Researcher: The target is 8-oxo-dGTP diphosphatase, with this sequence: MNDTVVQAAGCVLWRRSPVSGDLEICVVHRPKYDDWSHPKGKLKRGEDALAGALREVAEETGYAAEPGGELPTVHYAAGGRPKRVRYWAAEAVSGHFTPNSEVDRILWLSPAAARSRLTQPRDRDLVDALGRPSDRRERQV

The starting nanobody is: QLQLVESGGGLVQAGGSMRLSCAASRNISKVWTGWHRQAPGKQRELVAKIALDYAMYADSVKGRFTISRDNTKNTVYLQMNSLKVEDTAVYYCAAHSGLGDKDYWGQGTQVTVSS

Modelled complex:
Amino acid sequence: MNDTVVQAAGCVLWRRSPVSGDLEICVVHRPKYDDWSHPKGKLKRGEDALAGALREVAEETGYAAEPGGELPTVHYAAGGRPKRVRYWAAEAVSGHFTPNSEVDRILWLSPAAARSRLTQPRDRDLVDALGRPSDRRERQV
Amino acid sequence: QLQLVESGGGLVQAGGSMRLSCAASRNISKVWTGWHRQAPGKQRELVAKIALDYAMYADSVKGRFTISRDNTKNTVYLQMNSLKVEDTAVYYCAAHSGLGDKDYWGQGTQVTVSS
Repeated sequence: MNDTVVQAAGCVLWRRSPVSGDLEICVVHRPKYDDWSHPKGKLKRGEDALAGALREVAEETGYAAEPGGELPTVHYAAGGRPKRVRYWAAEAVSGHFTPNSEVDRILWLSPAAARSRLTQPRDRDLVDALGRPSDRRERQV
Repeated sequence: QLQLVESGGGLVQAGGSMRLSCAASRNISKVWTGWHRQAPGKQRELVAKIALDYAMYADSVKGRFTISRDNTKNTVYLQMNSLKVEDTAVYYCAAHSGLGDKDYWGQGTQVTVSS
């Protein structure tokens, strides 16, 4: 095998607005790429993908998140290497954002506004997957 | 209000082990709860924290300290192994309630590691 697939995991991180009660999605800005995306990152060796997704959310956004259902897996090439990213819907339950070296800004946006802000079409598609009737949260182990 | 009560501190020889406990007055399963420490003349620093099934550790304690939680007792534990003199500090339990900046702090418990 002459290629290694990069394994990554992340979340569509959501909340109910503390003011309106409306569904909001967290999008993160990465200054290195000048882009907006969902929180995600590479899995460590032997790391469970859901555990990795929640770890990346905590590291990048400061939030502990309760996972719901798994969302569609995303495949694309980055830097000439194939990449596989697994995603979960996850509810933010504790924490707050402090800017860091990976992420300098976040926004909590309606699903429609999040779609408009997200840089990549593949990330926008994940927002649509969150709102479908089959998008149910799973129990924690 | 959330109240946090630490226990388990004391004197221990270098290389030894100690377990700290933090009892919370209400359910903390979804709340970042963990330990910070402050050595004399130094800034308070994060040691470890846990929420749901996810734990985070400071690099200086990784592999030596383990954080865990018993949801039936609303209690968070810090198991400290291979203790070093530089681990000497007051250890504070802290919890972050909700999505704002509100933190709750325990009274602190002294851990002293003698050479």

Modeller: The structures and the shifts in binding all come from computational predictions, not from measurements.

Researcher: Numbering sequentially along each chain, the first change is p.His96Asp in CDR3. The binder's histidine lies against target Gly95 and His96, and its backbone hydrogen-bonds to target Ser94. What happens?

Modeller: Predicted affinity is higher, and this variant becomes the incumbent. The aspartate only grazes target Ser94 and Gly95. Elsewhere, binder Met56 gains contact with target Ala58, while binder Lys30 loses contact with target Val93. The binder may settle a little differently, but these contacts do not clearly explain the gain.

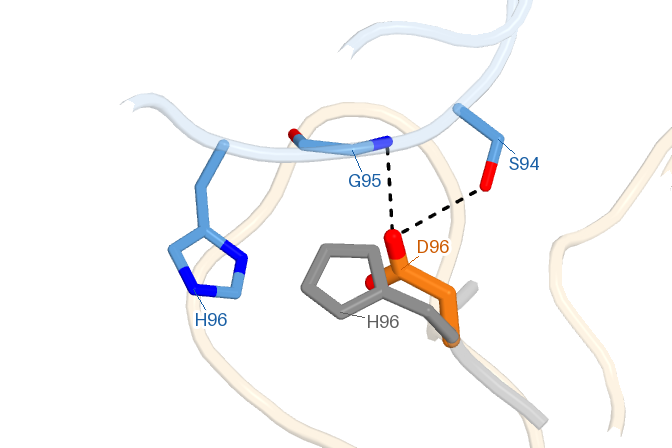
The change p.His96Asp, with the old side chain gray, the new one orange, and target Ser94, Gly95 and His96 blue. Throughout, dashed lines are the polar contacts of just the one model drawn; only those that persist from model to model count as bonds in the text.

Researcher: In CDR2, Leu52 rests against target Ala65 and Glu66. What does p.Leu52Trp do?

Modeller: It is predicted to weaken binding greatly, so the incumbent stays. The variant cannot be placed reliably on the target, leaving its contacts unknown. The indole may be too bulky to sit against this target strand.

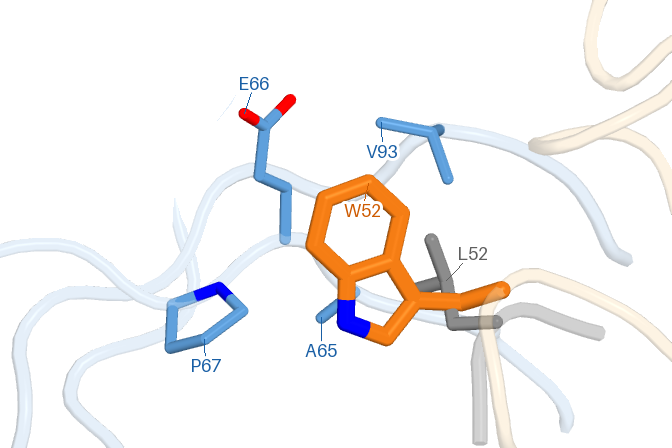
The change p.Leu52Trp beside target Ala65, Glu66, Pro67 and Val93.

Researcher: And p.Leu52Gln, replacing the same leucine next to target Ala65 and Glu66?

Modeller: Predicted affinity is far lower than the incumbent's, and leucine is kept. Again there is no trustworthy pose. Glutamine is close to leucine in size, so bulk alone cannot explain both results. The site probably favors a side chain that is both nonpolar and moderately sized.

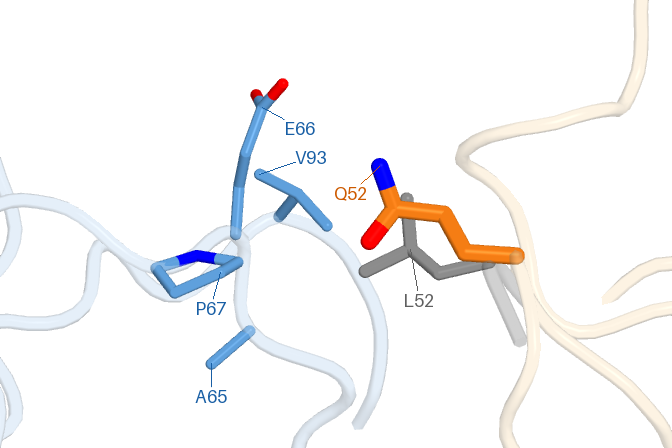
The p.Leu52Gln variant laid onto the earlier design's pose, with target Ala65, Glu66, Pro67 and Val93.

Researcher: Asp103 in CDR3 has no steady contact with the target. How does p.Asp103Tyr fare?

Modeller: This change is predicted to strengthen binding, and it joins p.His96Asp in the incumbent. The tyrosine lies against target His96, while binder Asp96 now hydrogen-bonds to that histidine and sits closer against target Gly95. An aromatic ring offers a broad surface to a histidine, and may help hold it in place for the hydrogen bond.

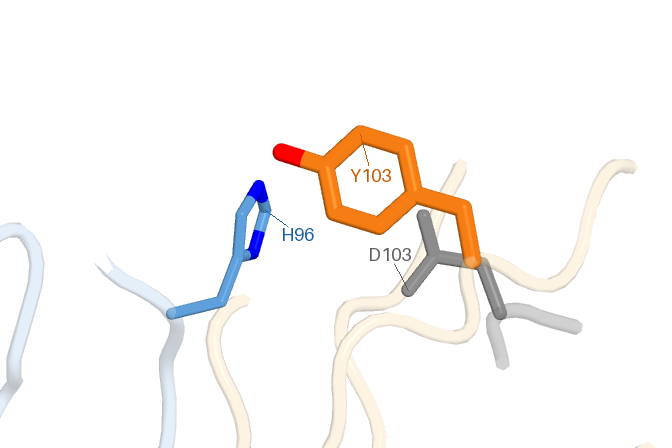
The change p.Asp103Tyr with target His96.

Researcher: Leu99 in CDR3 sits among target Arg15, Tyr63, Ala92, Val93 and Ser94. What comes of p.Leu99Trp?

Modeller: A much lower predicted affinity, so the change is dropped. No dependable bound arrangement emerges. With so many neighbors around the leucine, there is probably too little room for a rigid double ring.

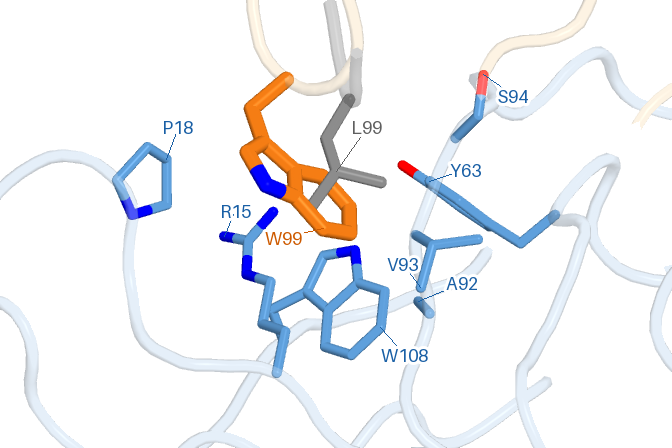
The change p.Leu99Trp among target residues including Arg15, Tyr63, Ala92 and Val93.

Researcher: What about p.Asp101Ser, at a CDR3 aspartate that makes no lasting target contact?

Modeller: Predicted affinity is essentially unchanged, and the incumbent keeps Asp101. Serine does not engage the target either, which suggests that the negative charge here matters little.

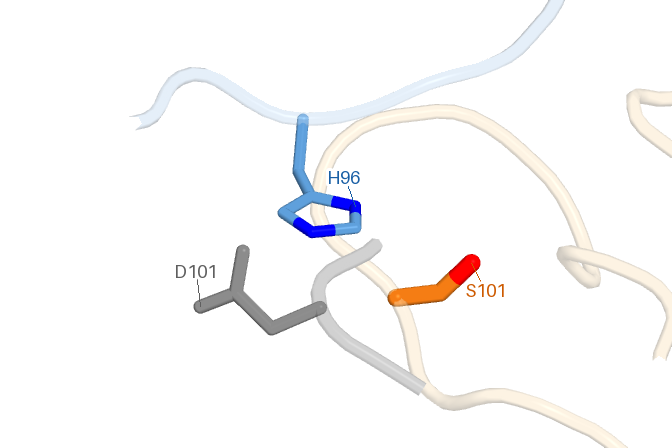
The change p.Asp101Ser, drawn with target His96.

Researcher: With Tyr103 now in the binder, how does p.Leu52Gln compare? The leucine still touches target Ala65 and Glu66.

Modeller: Once more it is predicted to weaken binding severely, and Leu52 stays. The complex has no reliable pose. The added CDR3 contact apparently cannot make up for putting a polar amide at this CDR2 position.

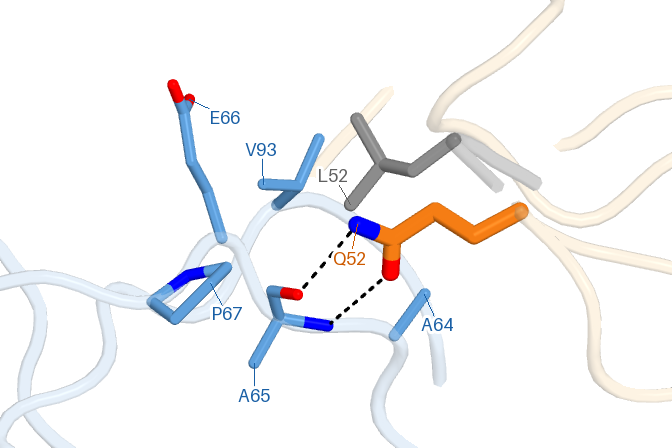
The change p.Leu52Gln with target Ala64, Ala65, Glu66, Pro67 and Val93.

Researcher: Lys30 in CDR1 forms a salt bridge with target Glu66. What is the effect of p.Lys30Phe?

Modeller: Predicted affinity is far lower, so lysine remains. The variant's placement is uncertain, but phenylalanine cannot form a salt bridge in any pose. Leaving the target's carboxylate without its positive partner is a likely cost, though the ring's shape could also contribute.

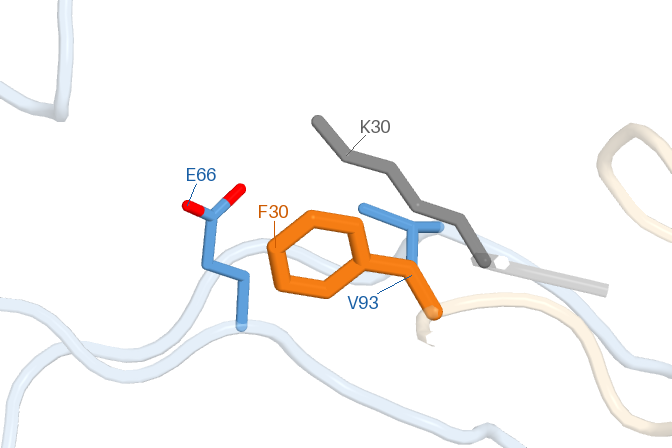
The change p.Lys30Phe near target Glu66 and Val93.

Researcher: Gly100 in CDR3 just brushes target Gly95. Where does p.Gly100Asp stand?

Modeller: Its predicted affinity is lower than the incumbent's, and it is not carried forward. The aspartate finds no steady partner, and neighboring binder Leu99 loses contact with target Tyr63 and Ala92. Glycine allows backbone angles that other residues resist, so it may let the loop seat the leucine properly.

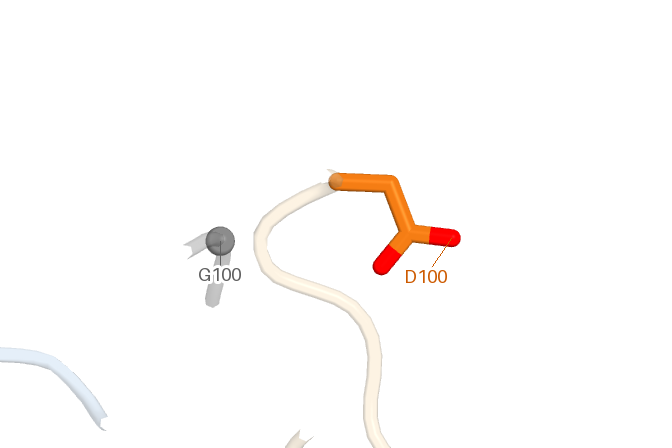
The change p.Gly100Asp, with no target residue close enough to draw.

Researcher: Trp32 in CDR1 lies against target Ala58, Ala64 and Ser94. It also hydrogen-bonds to the backbone of target Gly62 and, through its own backbone, to Ser94. What does p.Trp32Asn give?

Modeller: Binding is predicted to weaken sharply, and the incumbent holds. No convincing pose is found. Asparagine can donate a hydrogen bond, but it probably lacks the reach and the flat nonpolar surface to span the target's helix and neighboring strands.

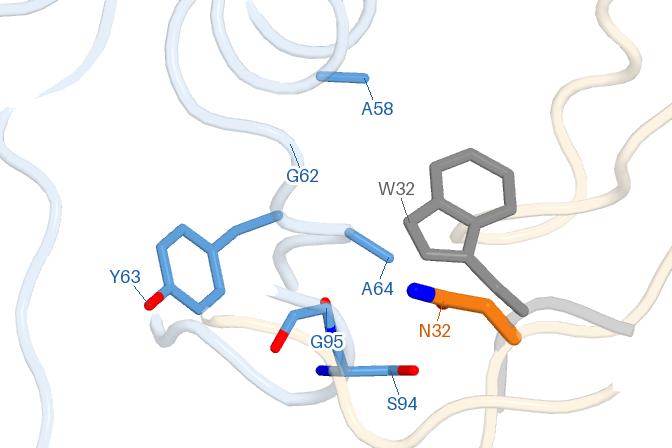
The p.Trp32Asn variant laid onto the earlier design's pose, with target residues including Ala58, Gly62, Ala64 and Ser94.

Researcher: Next door, binder Val31 makes only glancing contact with target Ser94. How about p.Val31Thr?

Modeller: Predicted affinity stays about level, so valine is retained. Threonine touches Ser94 just as lightly, and its similar branched shape may be why it is tolerated. The hydrogen bond from binder Asp96 to target His96 disappears without an evident cost.

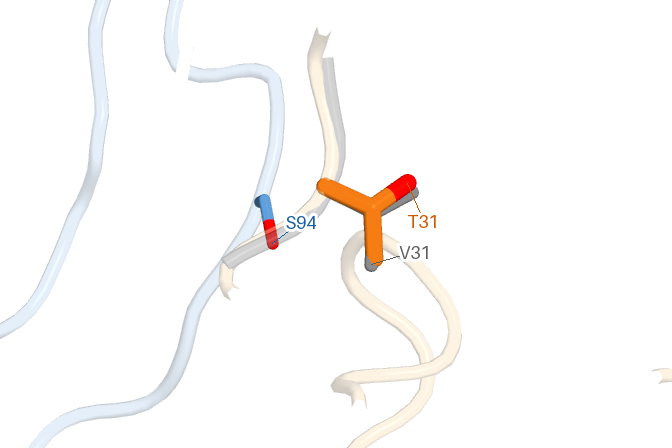
The change p.Val31Thr beside target Ser94.

Researcher: Ser97 in CDR3 has no consistent contact with the target. What follows from p.Ser97Val?

Modeller: Predicted affinity is much higher, and the incumbent now carries p.His96Asp + p.Ser97Val + p.Asp103Tyr. Valine makes no steady target contact either, but binder Gly100 gains a backbone-to-backbone hydrogen bond with target Gly95. The effect therefore looks indirect. Valine's branched side chain restricts its backbone and may favor a loop shape that fits the target.

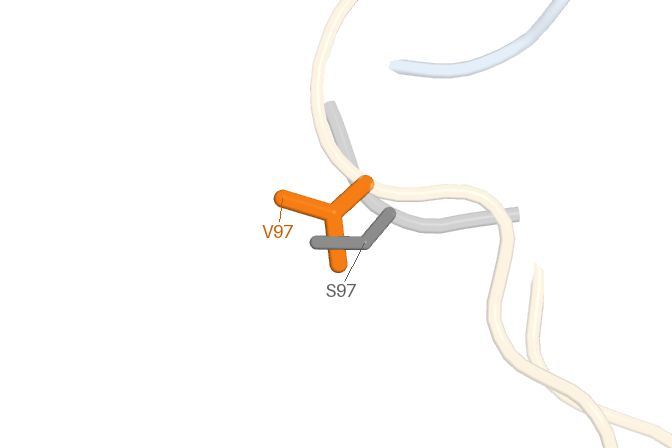
The change p.Ser97Val, with no target residue near enough to be shown.

Researcher: Back at binder Leu99, surrounded by target Arg15, Tyr63, Ala92, Val93 and Ser94, what does p.Leu99Phe do?

Modeller: It is predicted to weaken binding by a wide margin, leaving the incumbent in place. Phenylalanine keeps those neighbors except Arg15, and binder Gly98 loses its backbone hydrogen bond to target Gly95. Being hydrophobic seems insufficient here, as the larger, flatter ring may push the loop out of position.

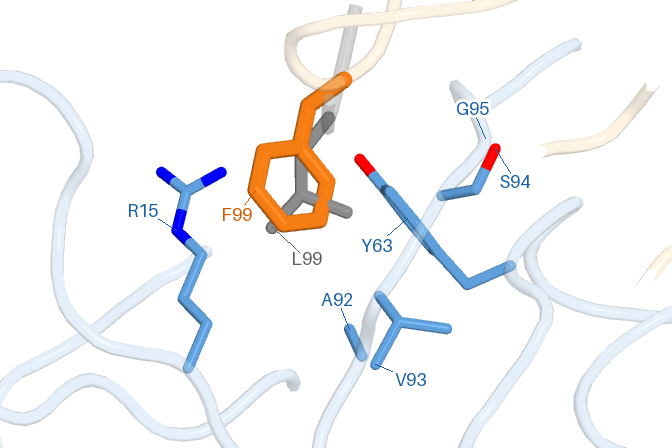
The change p.Leu99Phe with target Arg15, Tyr63 and Ala92 through Gly95.

Researcher: Binder Trp32 now touches target Tyr63 as well as Ala58, Ala64 and Ser94, and retains its hydrogen bonds to Gly62 and Ser94. How does p.Trp32Leu turn out?

Modeller: Far lower in predicted affinity, so tryptophan stays. Leucine keeps only the backbone hydrogen bond to target Ser94. Binder Leu52 and Tyr54 pick up contacts with target Ala64 and Ala58, respectively, without making up the loss. Together with the asparagine result, this suggests that the site favors the indole's combination of broad surface and hydrogen-bond donor.

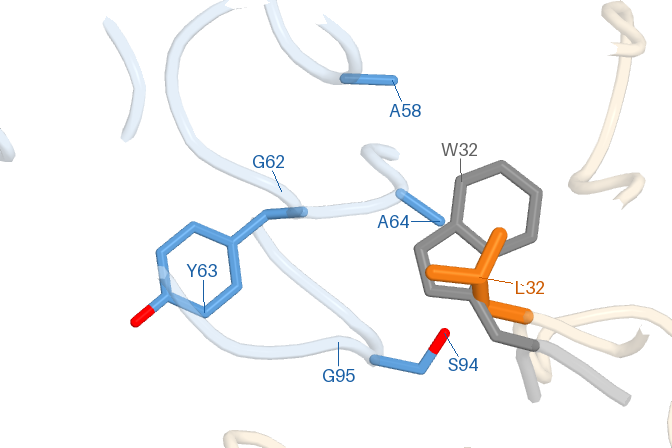
The change p.Trp32Leu among target residues including Ala58, Gly62, Tyr63, Ala64 and Ser94.

Researcher: What about p.Leu99His, where the leucine meets target Arg15, Tyr63 and Ala92 through Ser94?

Modeller: Predicted affinity is much lower, and the incumbent is unchanged. Histidine contacts only target Ala92, and the backbone bond between binder Gly98 and target Gly95 is again lost. Tryptophan, phenylalanine and histidine differ in size and polarity but are all flat rings, so leucine's branched aliphatic shape is probably what fits.

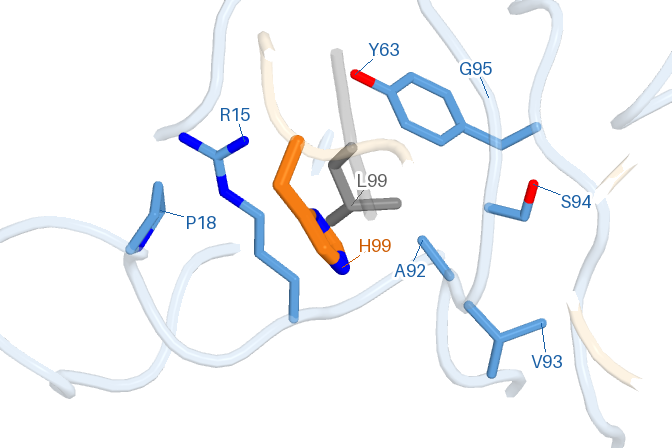
The change p.Leu99His with target residues including Arg15, Tyr63, Ala92 and Gly95.

Researcher: Binder Asp96 rests against target Gly95, hydrogen-bonds to target His96, and bonds through its backbone to target Ser94. What happens with p.Asp96Asn?

Modeller: Predicted affinity is about the same, so aspartate is kept. Asparagine makes the same contacts, and binder Asp101 comes to touch target His96. A small hydrogen-bonding side chain seems to matter more here than a negative charge.

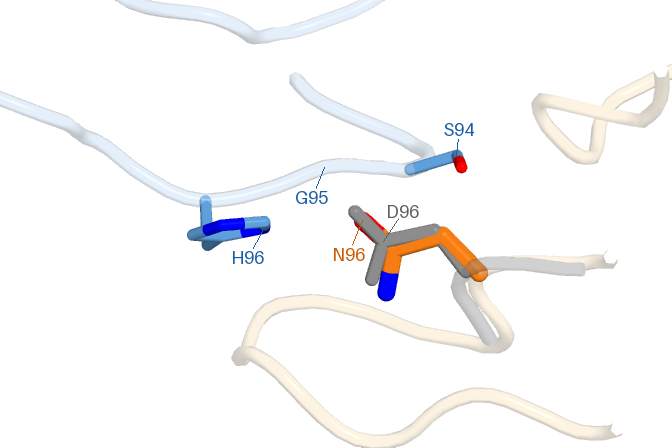
The change p.Asp96Asn with target Ser94, Gly95 and His96.

Researcher: Which design ranks best overall?

Modeller: The incumbent with p.His96Asp + p.Ser97Val + p.Asp103Tyr. Its predicted affinity is far higher than the starting design's, and its interface is modelled with confidence. Its sequence is: QLQLVESGGGLVQAGGSMRLSCAASRNISKVWTGWHRQAPGKQRELVAKIALDYAMYADSVKGRFTISRDNTKNTVYLQMNSLKVEDTAVYYCAADVGLGDKYYWGQGTQVTVSS

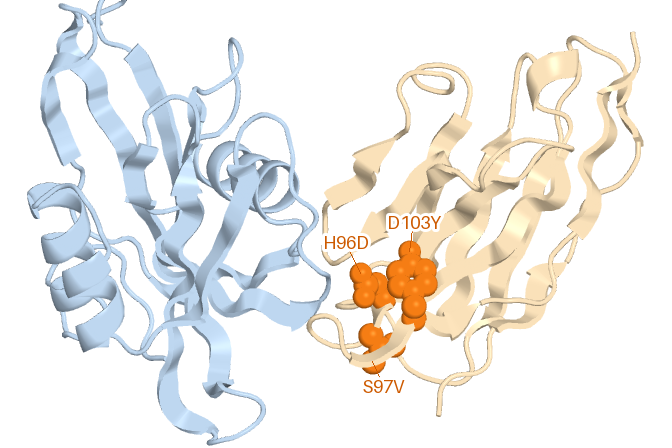
The whole final complex, with the target pale blue, the binder pale orange, and side chains that differ from the start as orange spheres.

Researcher: What does this target want from a binder?

Modeller: The predictions favor keeping four binder side chains. Lys30 supplies a positive charge for target Glu66, and Leu52 sets a medium-sized nonpolar group against the same residue. Trp32 covers target Ala58, Tyr63, Ala64 and Ser94 while hydrogen-bonding to Gly62. Leu99 fits a branched aliphatic group among target Arg15, Tyr63 and Ala92 through Ser94.

They also favor a CDR3 that follows target Ser94 through His96 closely. In the binder, that means aspartate or asparagine at 96, valine at 97, probably for loop shape, and tyrosine at 103 against the target's histidine, with the backbones of Gly98 and Gly100 bonded to target Gly95. Threonine at binder position 31 and serine at 101 make little predicted difference.

The changes to avoid, by these predictions, are aromatic rings at binder position 99, tryptophan or glutamine at 52, smaller side chains such as leucine or asparagine at 32, phenylalanine in place of the charge at 30, and aspartate at 100.